# A nanobody on the surface of RelE

The starting design is a 125-residue nanobody set against RelE, the mRNA-degrading endonuclease of a RelBE toxin-antitoxin system from Synergistales. All structures here are modelled, and every effect on binding is a computed judgement of the predicted interface, not a measurement.

Target: MSSWAVFLSPEVKKRLEKIPNPDRRRILTALDALSNGPSGDIKPLKGRSEWRLRIGGWRILLDVDEPDRKIRVSSIGSRGDVYK

Starting nanobody: QVQLVESGGGLVQTGGSLRLSCAASGRTALIGSMGWFRQAPGKEREFVSSIKWITGSTFYANSVKGRFTISRDNAKNTVYLQMNSLKAEDTAVYYCAAGEIFYPNYSDESAYDYWGQGTQVTVSS

Predicted starting complex, target first:
Amino acid sequence: MSSWAVFLSPEVKKRLEKIPNPDRRRILTALDALSNGPSGDIKPLKGRSEWRLRIGGWRILLDVDEPDRKIRVSSIGSRGDVYK
Amino acid sequence: QVQLVESGGGLVQTGGSLRLSCAASGRTALIGSMGWFRQAPGKEREFVSSIKWITGSTFYANSVKGRFTISRDNAKNTVYLQMNSLKAEDTAVYYCAAGEIFYPNYSDESAYDYWGQGTQVTVSS
Repeated sequence: MSSWAVFLSPEVKKRLEKIPNPDRRRILTALDALSNGPSGDIKPLKGRSEWRLRIGGWRILLDVDEPDRKIRVSSIGSRGDVYK
Repeated sequence: QVQLVESGGGLVQTGGSLRLSCAASGRTALIGSMGWFRQAPGKEREFVSSIKWITGSTFYANSVKGRFTISRDNAKNTVYLQMNSLKAEDTAVYYCAAGEIFYPNYSDESAYDYWGQGTQVTVSS
């Protein structure tokens, strides 16, 4: 059984605290699933180590370190805002 | 930060029941799991039970399966441990613990960032 460590930046934590339920719960449930490995509506960004996880109208940027089995959540935003 | 306050400990006879409560306050929105550990005199602290906050999934040490039930009240940010069929071996200080989201090994003490002060449970014959 492979375990992945998932990390949130302080900025992402602050953002999540301000997102009301049920959206916050949906996002957190999807992020919790990442501890079992990259999953969900996820795809790698071209030419980068970052991945994009889509959850309804939300987009999550992930820095995936496969050798160390670490996922860092670097950004949360709606649609186009997350890529800035 | 998160503060945890346990209650419900006490003295009970073998075969009896107790219900422990642990209320979380502070920055609770990102709690990923809550659980209970216990420590008997002269022994290492050991895992008892935990619950994933978002999914409600529960986990138990083999020594308490079938006798203890962990549950939660999301509105009160409170976790409960219903302890039935208590044995002398259950005598210990019981600690509530809470971890931030996404730690994979819920039975490991290192998964928990916040700890309560402990509540004594004493089971006598």

Numbering runs sequentially along each chain and follows no antibody scheme. The binder's CDR1 and CDR2 lie on the target's helices, with Leu30 and Ile54 supplying nonpolar contact and Arg27 and Lys52 forming salt bridges. In CDR3, Phe102 sits between a target strand and a helix. Each round mutates the baseline, the best design so far.

## Charged contacts and the loops around them

Round 1 combines A29E, K52R and E100Y. The binder's Ala29 grazes target Glu17, Arg24 and Leu28, while Lys52 pairs with target Asp32 and Glu100 with target Lys13. The bottom line is poorer predicted binding. No reliable pose emerges, and the cost could lie in the altered salt bridges or in placing an acid near Glu17.

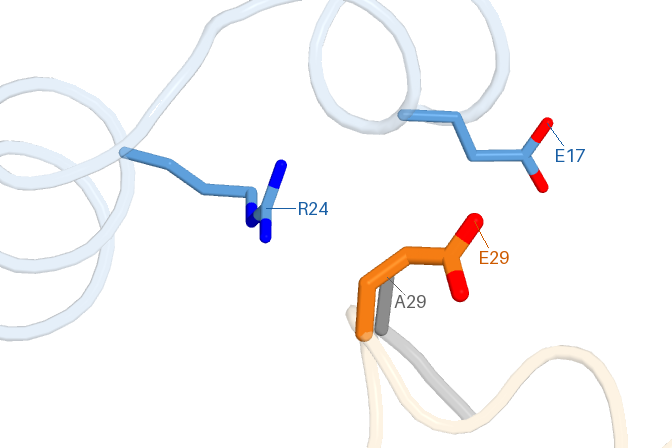
A29E beside target Glu17 and Arg24, with the old side chain gray, the new one orange and target residues blue. Here and below, any dashes link polar atoms that lie close in one sampled model; only those that persist from model to model count as bonds in the text.

Round 2 tries P104H, where the CDR3 proline rests on target Ser3. This likely makes the binder neither tighter nor looser. Histidine keeps the contact, suggesting room for a larger ring.

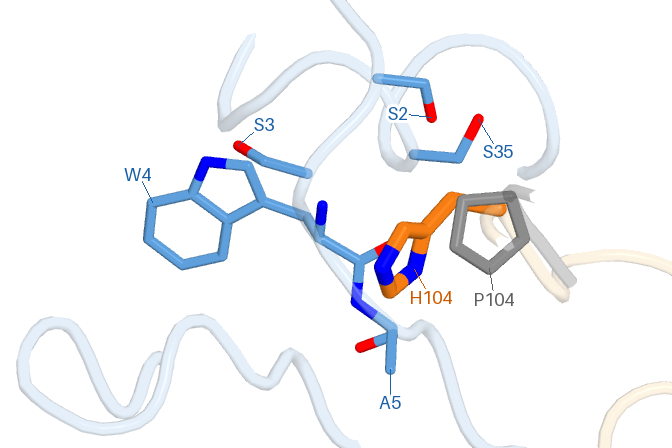
P104H near target Ser3, Trp4 and Ser35.

Round 3 pairs R27N with L30E. Arg27 bridges to target Glu17, and Leu30 nestles among target Lys13, Leu16, Glu17 and Leu28. Predicted binding worsens sharply, and the pose becomes uncertain. Asparagine cannot form the ion pair, while glutamate would bring charge into a partly nonpolar patch.

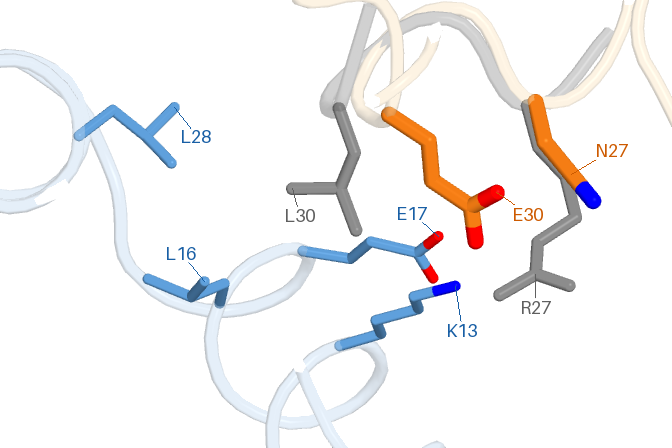
L30E and R27N laid onto the baseline's pose, with target Lys13, Leu16, Glu17 and Leu28.

Round 4 changes the same CDR1 residues with R27S and L30I, and adds F102H where phenylalanine contacts target Val6, Leu28, Leu31 and Asp32. Together they shift predicted binding unfavorably. The model settles on no clear pose. Lost charge, altered branching and a more polar ring could each contribute.

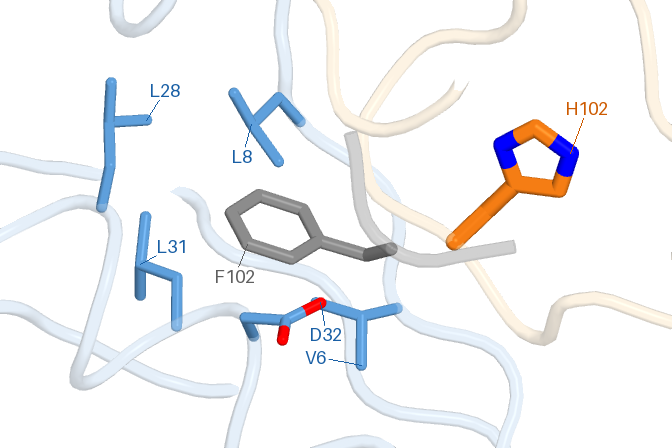
F102H among target Val6, Leu28, Leu31 and Asp32.

## CDR3 and its neighboring loops

Round 5 joins I101R, at an isoleucine touching target Leu8, with F102L in the phenylalanine's pocket. The predicted result is much poorer binding. With no dependable pose, one can only infer that charge beside the strand, a less filled pocket, or both are unwelcome.

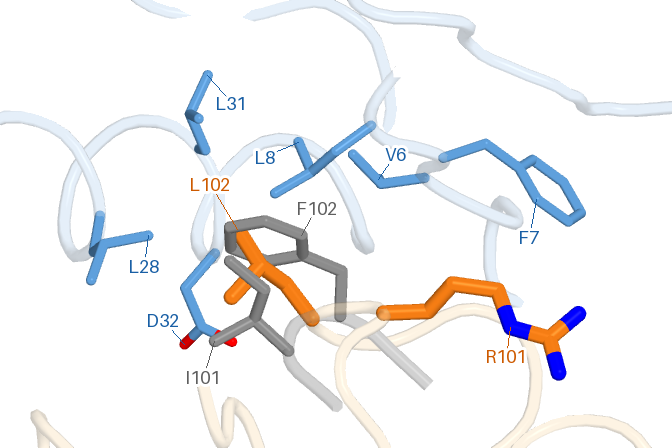
F102L and I101R with target Val6, Phe7, Leu8 and Leu31.

Round 6 introduces S33A, E100I and D108G. Of the old residues, only Glu100 has a steady partner, target Lys13. The trio likely makes a tighter binder and becomes the baseline. Ile100 lies against Lys13, whose long side chain offers nonpolar surface, and the binder's Tyr103 gains contact with target Ala5. Ala33 and Gly108 make no lasting contact. The salt bridge appears dispensable, though no single mutation can take the credit.

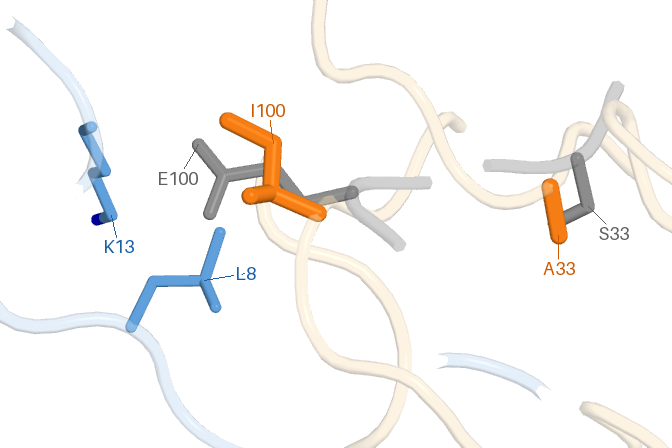
E100I and S33A, with target Leu8 and Lys13.

Round 7 tests L30H, K52R and T55Y. Leu30 occupies its helical patch, Lys52 pairs with target Asp32, and Thr55 brushes that same aspartate. Binding is predicted to worsen greatly. No convincing pose remains, perhaps because histidine suits the patch poorly or because larger side chains crowd Asp32.

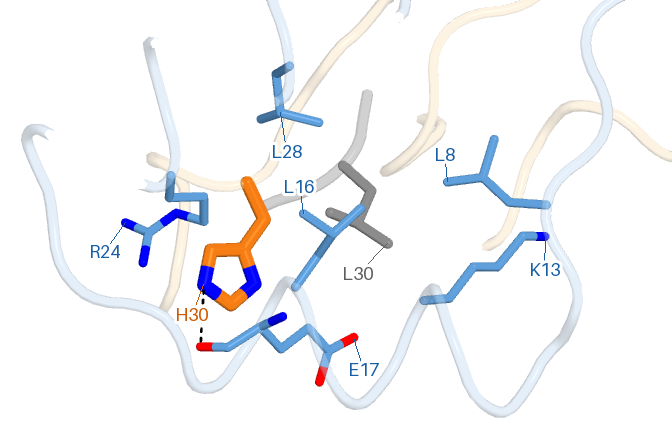
L30H among target Lys13, Leu16, Glu17 and Leu28.

Round 8 makes N105R, at a CDR3 position with no steady target contact. The mutation leaves predicted binding about where it was. Arginine also finds no partner, and it is not retained.

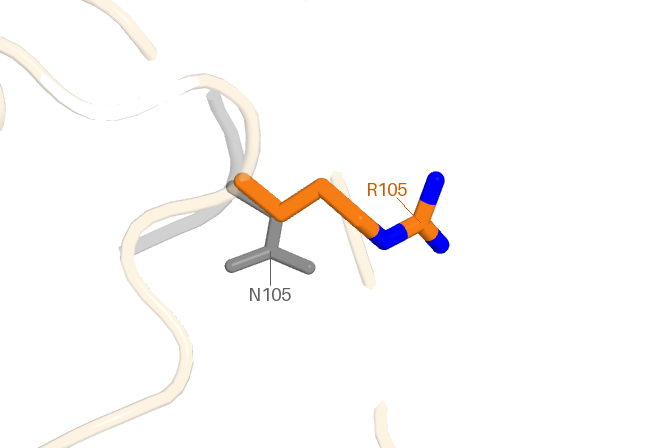
N105R, with no target residue close enough to draw.

Round 9 applies R27Y alone to the arginine paired with target Glu17. The computed verdict is poorer binding. Tyrosine still lies against Glu17 but carries no charge, which suggests that the ion pair matters beyond simple contact.

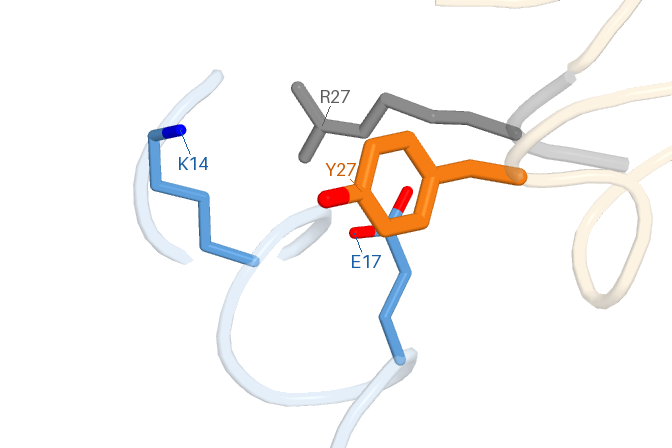
R27Y beside target Lys14 and Glu17.

Round 10 combines T55I, F102I and Y103F. Thr55 skims target Asp32, and Tyr103 touches target Ala5. Phe102, in this baseline, also reaches target Leu8 and forms a backbone-to-backbone hydrogen bond with target Val6. The set likely makes a far looser binder. Its placement is unresolved. Isoleucine may be a poor substitute for the flat ring at 102, but the other mutations could share the blame.

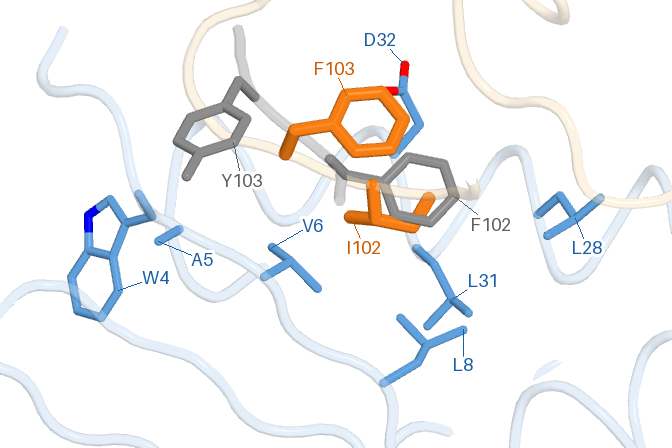
F102I and Y103F with target Ala5, Val6, Leu8 and Leu31.

## The margins and the nonpolar patches

Round 11 places S57R in CDR2, where serine has no regular contact with the target. Predicted binding holds. Arginine likewise stays unengaged, so the added charge probably has little to act on.

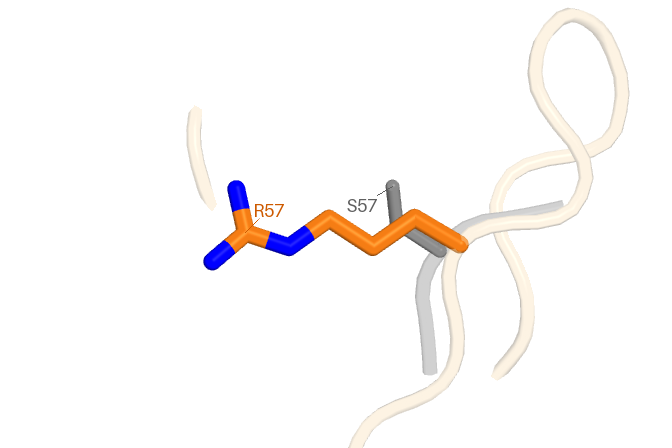
S57R, with no target residue near enough to show.

Round 12 brings back N105R together with E109P, neither old residue having a steady target contact. The pair shifts predicted binding favorably and enters the baseline. Neither new residue engages the target, so contacts do not explain the gain. Since N105R alone changed little, Pro109 is implicated, by itself or with Arg105, perhaps through stiffening CDR3.

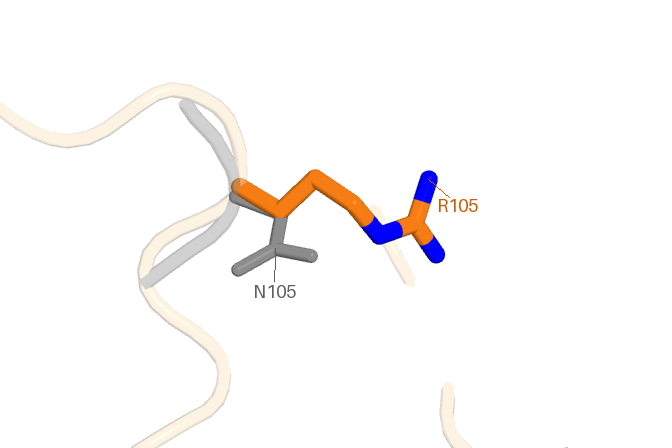
N105R, with no target residue within drawing range.

Round 13 tries L30Y and Y103D, replacing the leucine beside target Leu16 and the tyrosine on target Ala5. The bottom line is far poorer predicted binding. The model cannot place this variant with confidence. Tyrosine may overfill the helical patch, and aspartate offers little to an alanine's methyl group.

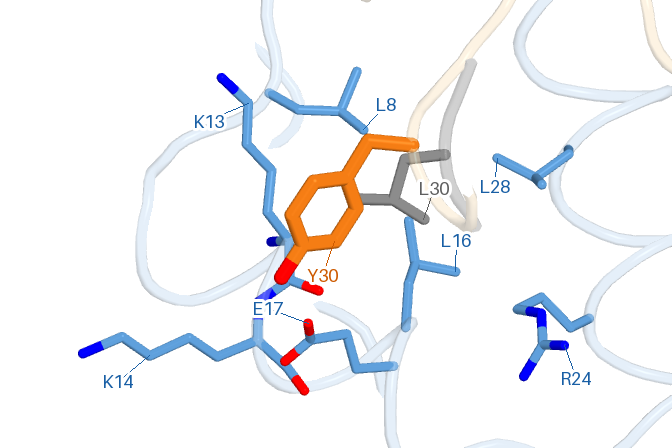
L30Y among target Lys13, Leu16, Glu17 and Leu28.

Round 14 makes G32A, at a CDR1 glycine with no steady target contact. It likely yields a much tighter binder, and it is carried forward. The alanine makes no lasting contact either, but the binder's Ile101 gains target Ala5 while Phe102 lets go of target Leu8. The effect seems indirect: alanine may restrict the backbone or help the loops settle against each other.

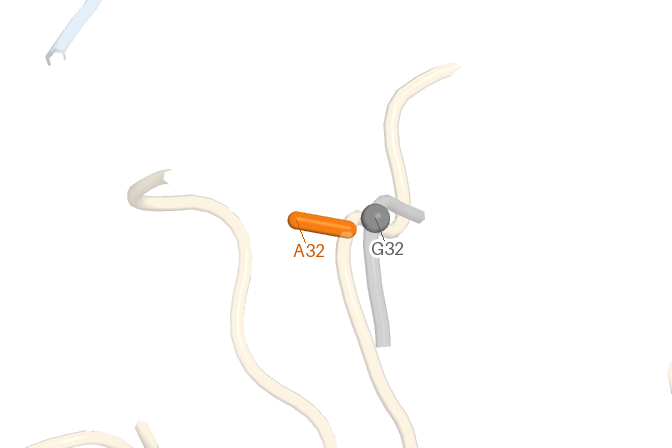
G32A, with no target residue close enough to appear.

## The strand edge and adjoining helix

Round 15 combines I54Q, F102A and P104G. Ile54 lies on target Leu28 and Thr29, Phe102 fills its pocket, and Pro104 now meets target Ser3 and Ser35. Computed binding worsens greatly, leaving no trustworthy pose. The mutations remove nonpolar surface and free the backbone, and either could be costly.

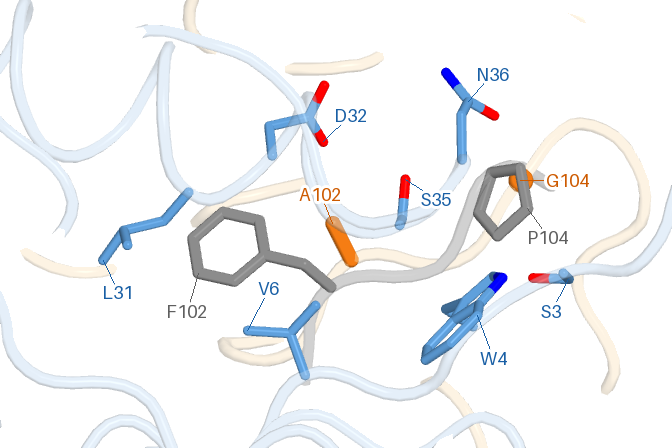
F102A and P104G with target Ser3, Val6, Leu31 and Ser35.

Round 16 enlarges the rings with F102Y and Y103W, where Phe102 hydrogen-bonds to target Val6 and Tyr103 rests on target Ala5. The pair shifts predicted binding very unfavorably. Tyr102 only grazes target Val6 and Asp32, without the backbone bond, and Trp103 lies on target Leu8 instead. The added bulk or the buried hydroxyl probably displaces the loop.

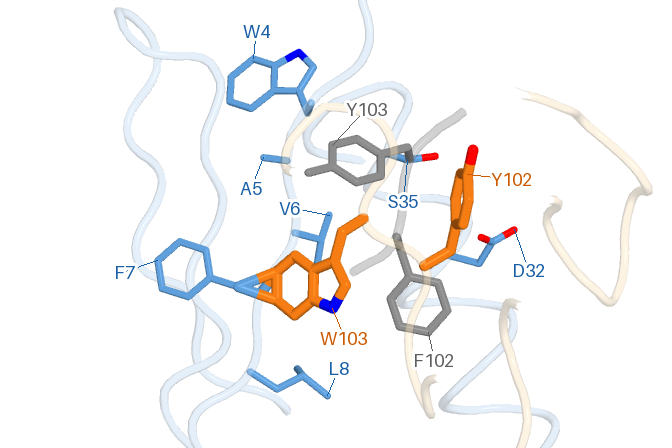
F102Y and Y103W with target Ala5, Val6, Leu8 and Asp32.

Round 17 tests P104L at the proline touching target Ser3 and Ser35. On balance, predicted binding is unaffected. Leucine keeps only Ser3, so, as with histidine, proline's ring seems unnecessary.

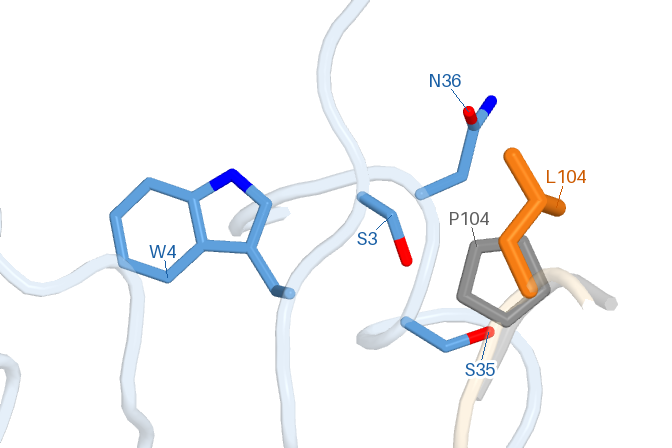
P104L near target Ser3, Trp4 and Ser35.

Round 18 joins G99R, I100D and P104G. Gly99 has no steady contact, Ile100 by now only brushes target Lys13, and Pro104 meets the target serines. The set likely makes a far looser binder. No firm pose results, possibly because new charges at the base of CDR3 and a flexible glycine disturb its shape.

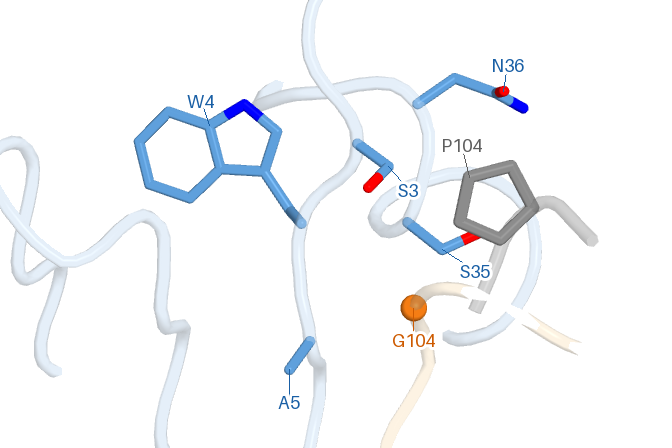
P104G laid onto the baseline's pose, near target Ser3, Trp4 and Ser35.

## What the RelE surface asks for

The best design is the baseline set in round 14, carrying G32A, S33A, E100I, N105R, D108G and E109P. Its modelled interface is confident, and it is predicted to bind far better than the start.

Final nanobody: QVQLVESGGGLVQTGGSLRLSCAASGRTALIAAMGWFRQAPGKEREFVSSIKWITGSTFYANSVKGRFTISRDNAKNTVYLQMNSLKAEDTAVYYCAAGIIFYPRYSGPSAYDYWGQGTQVTVSS

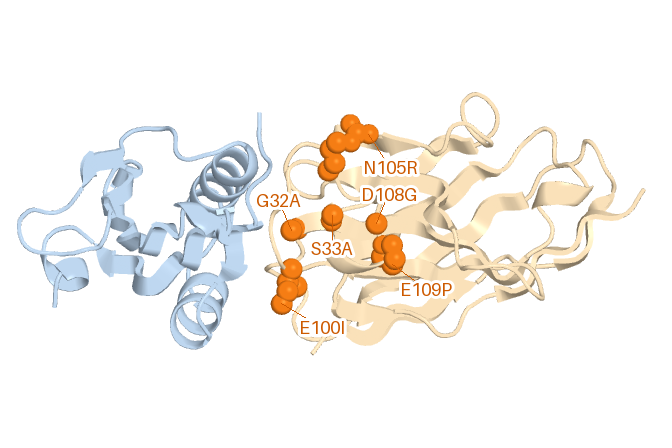
The final complex, with the target pale blue, the binder pale orange and side chains that differ from the start as orange spheres.

The predictions favor phenylalanine at binder position 102, set among target Val6, Leu28, Leu31 and Asp32, with its backbone bonded to Val6. They also favor keeping Leu30 against target Lys13, Leu16 and Glu17, and Ile54 on target Leu28 and Thr29. Along the strand, the binder's Ile101 covers target Ala5 and Phe7, and Tyr103 shares Ala5. Positive side chains suit the target's acids, with Arg27 facing Glu17 and Lys52 facing Asp32. Of these assignments, only Arg27 is tested by a lone mutation.

Position 104 accepts proline, histidine or leucine, though both combinations containing glycine there fare badly. Away from direct contact, the predictions favor Ala32, along with Pro109 in the company of Arg105, probably for their influence on loop shape. They argue against neutralizing Arg27, making the nonpolar contacts polar, resizing Phe102 or crowding the strand edge with larger rings.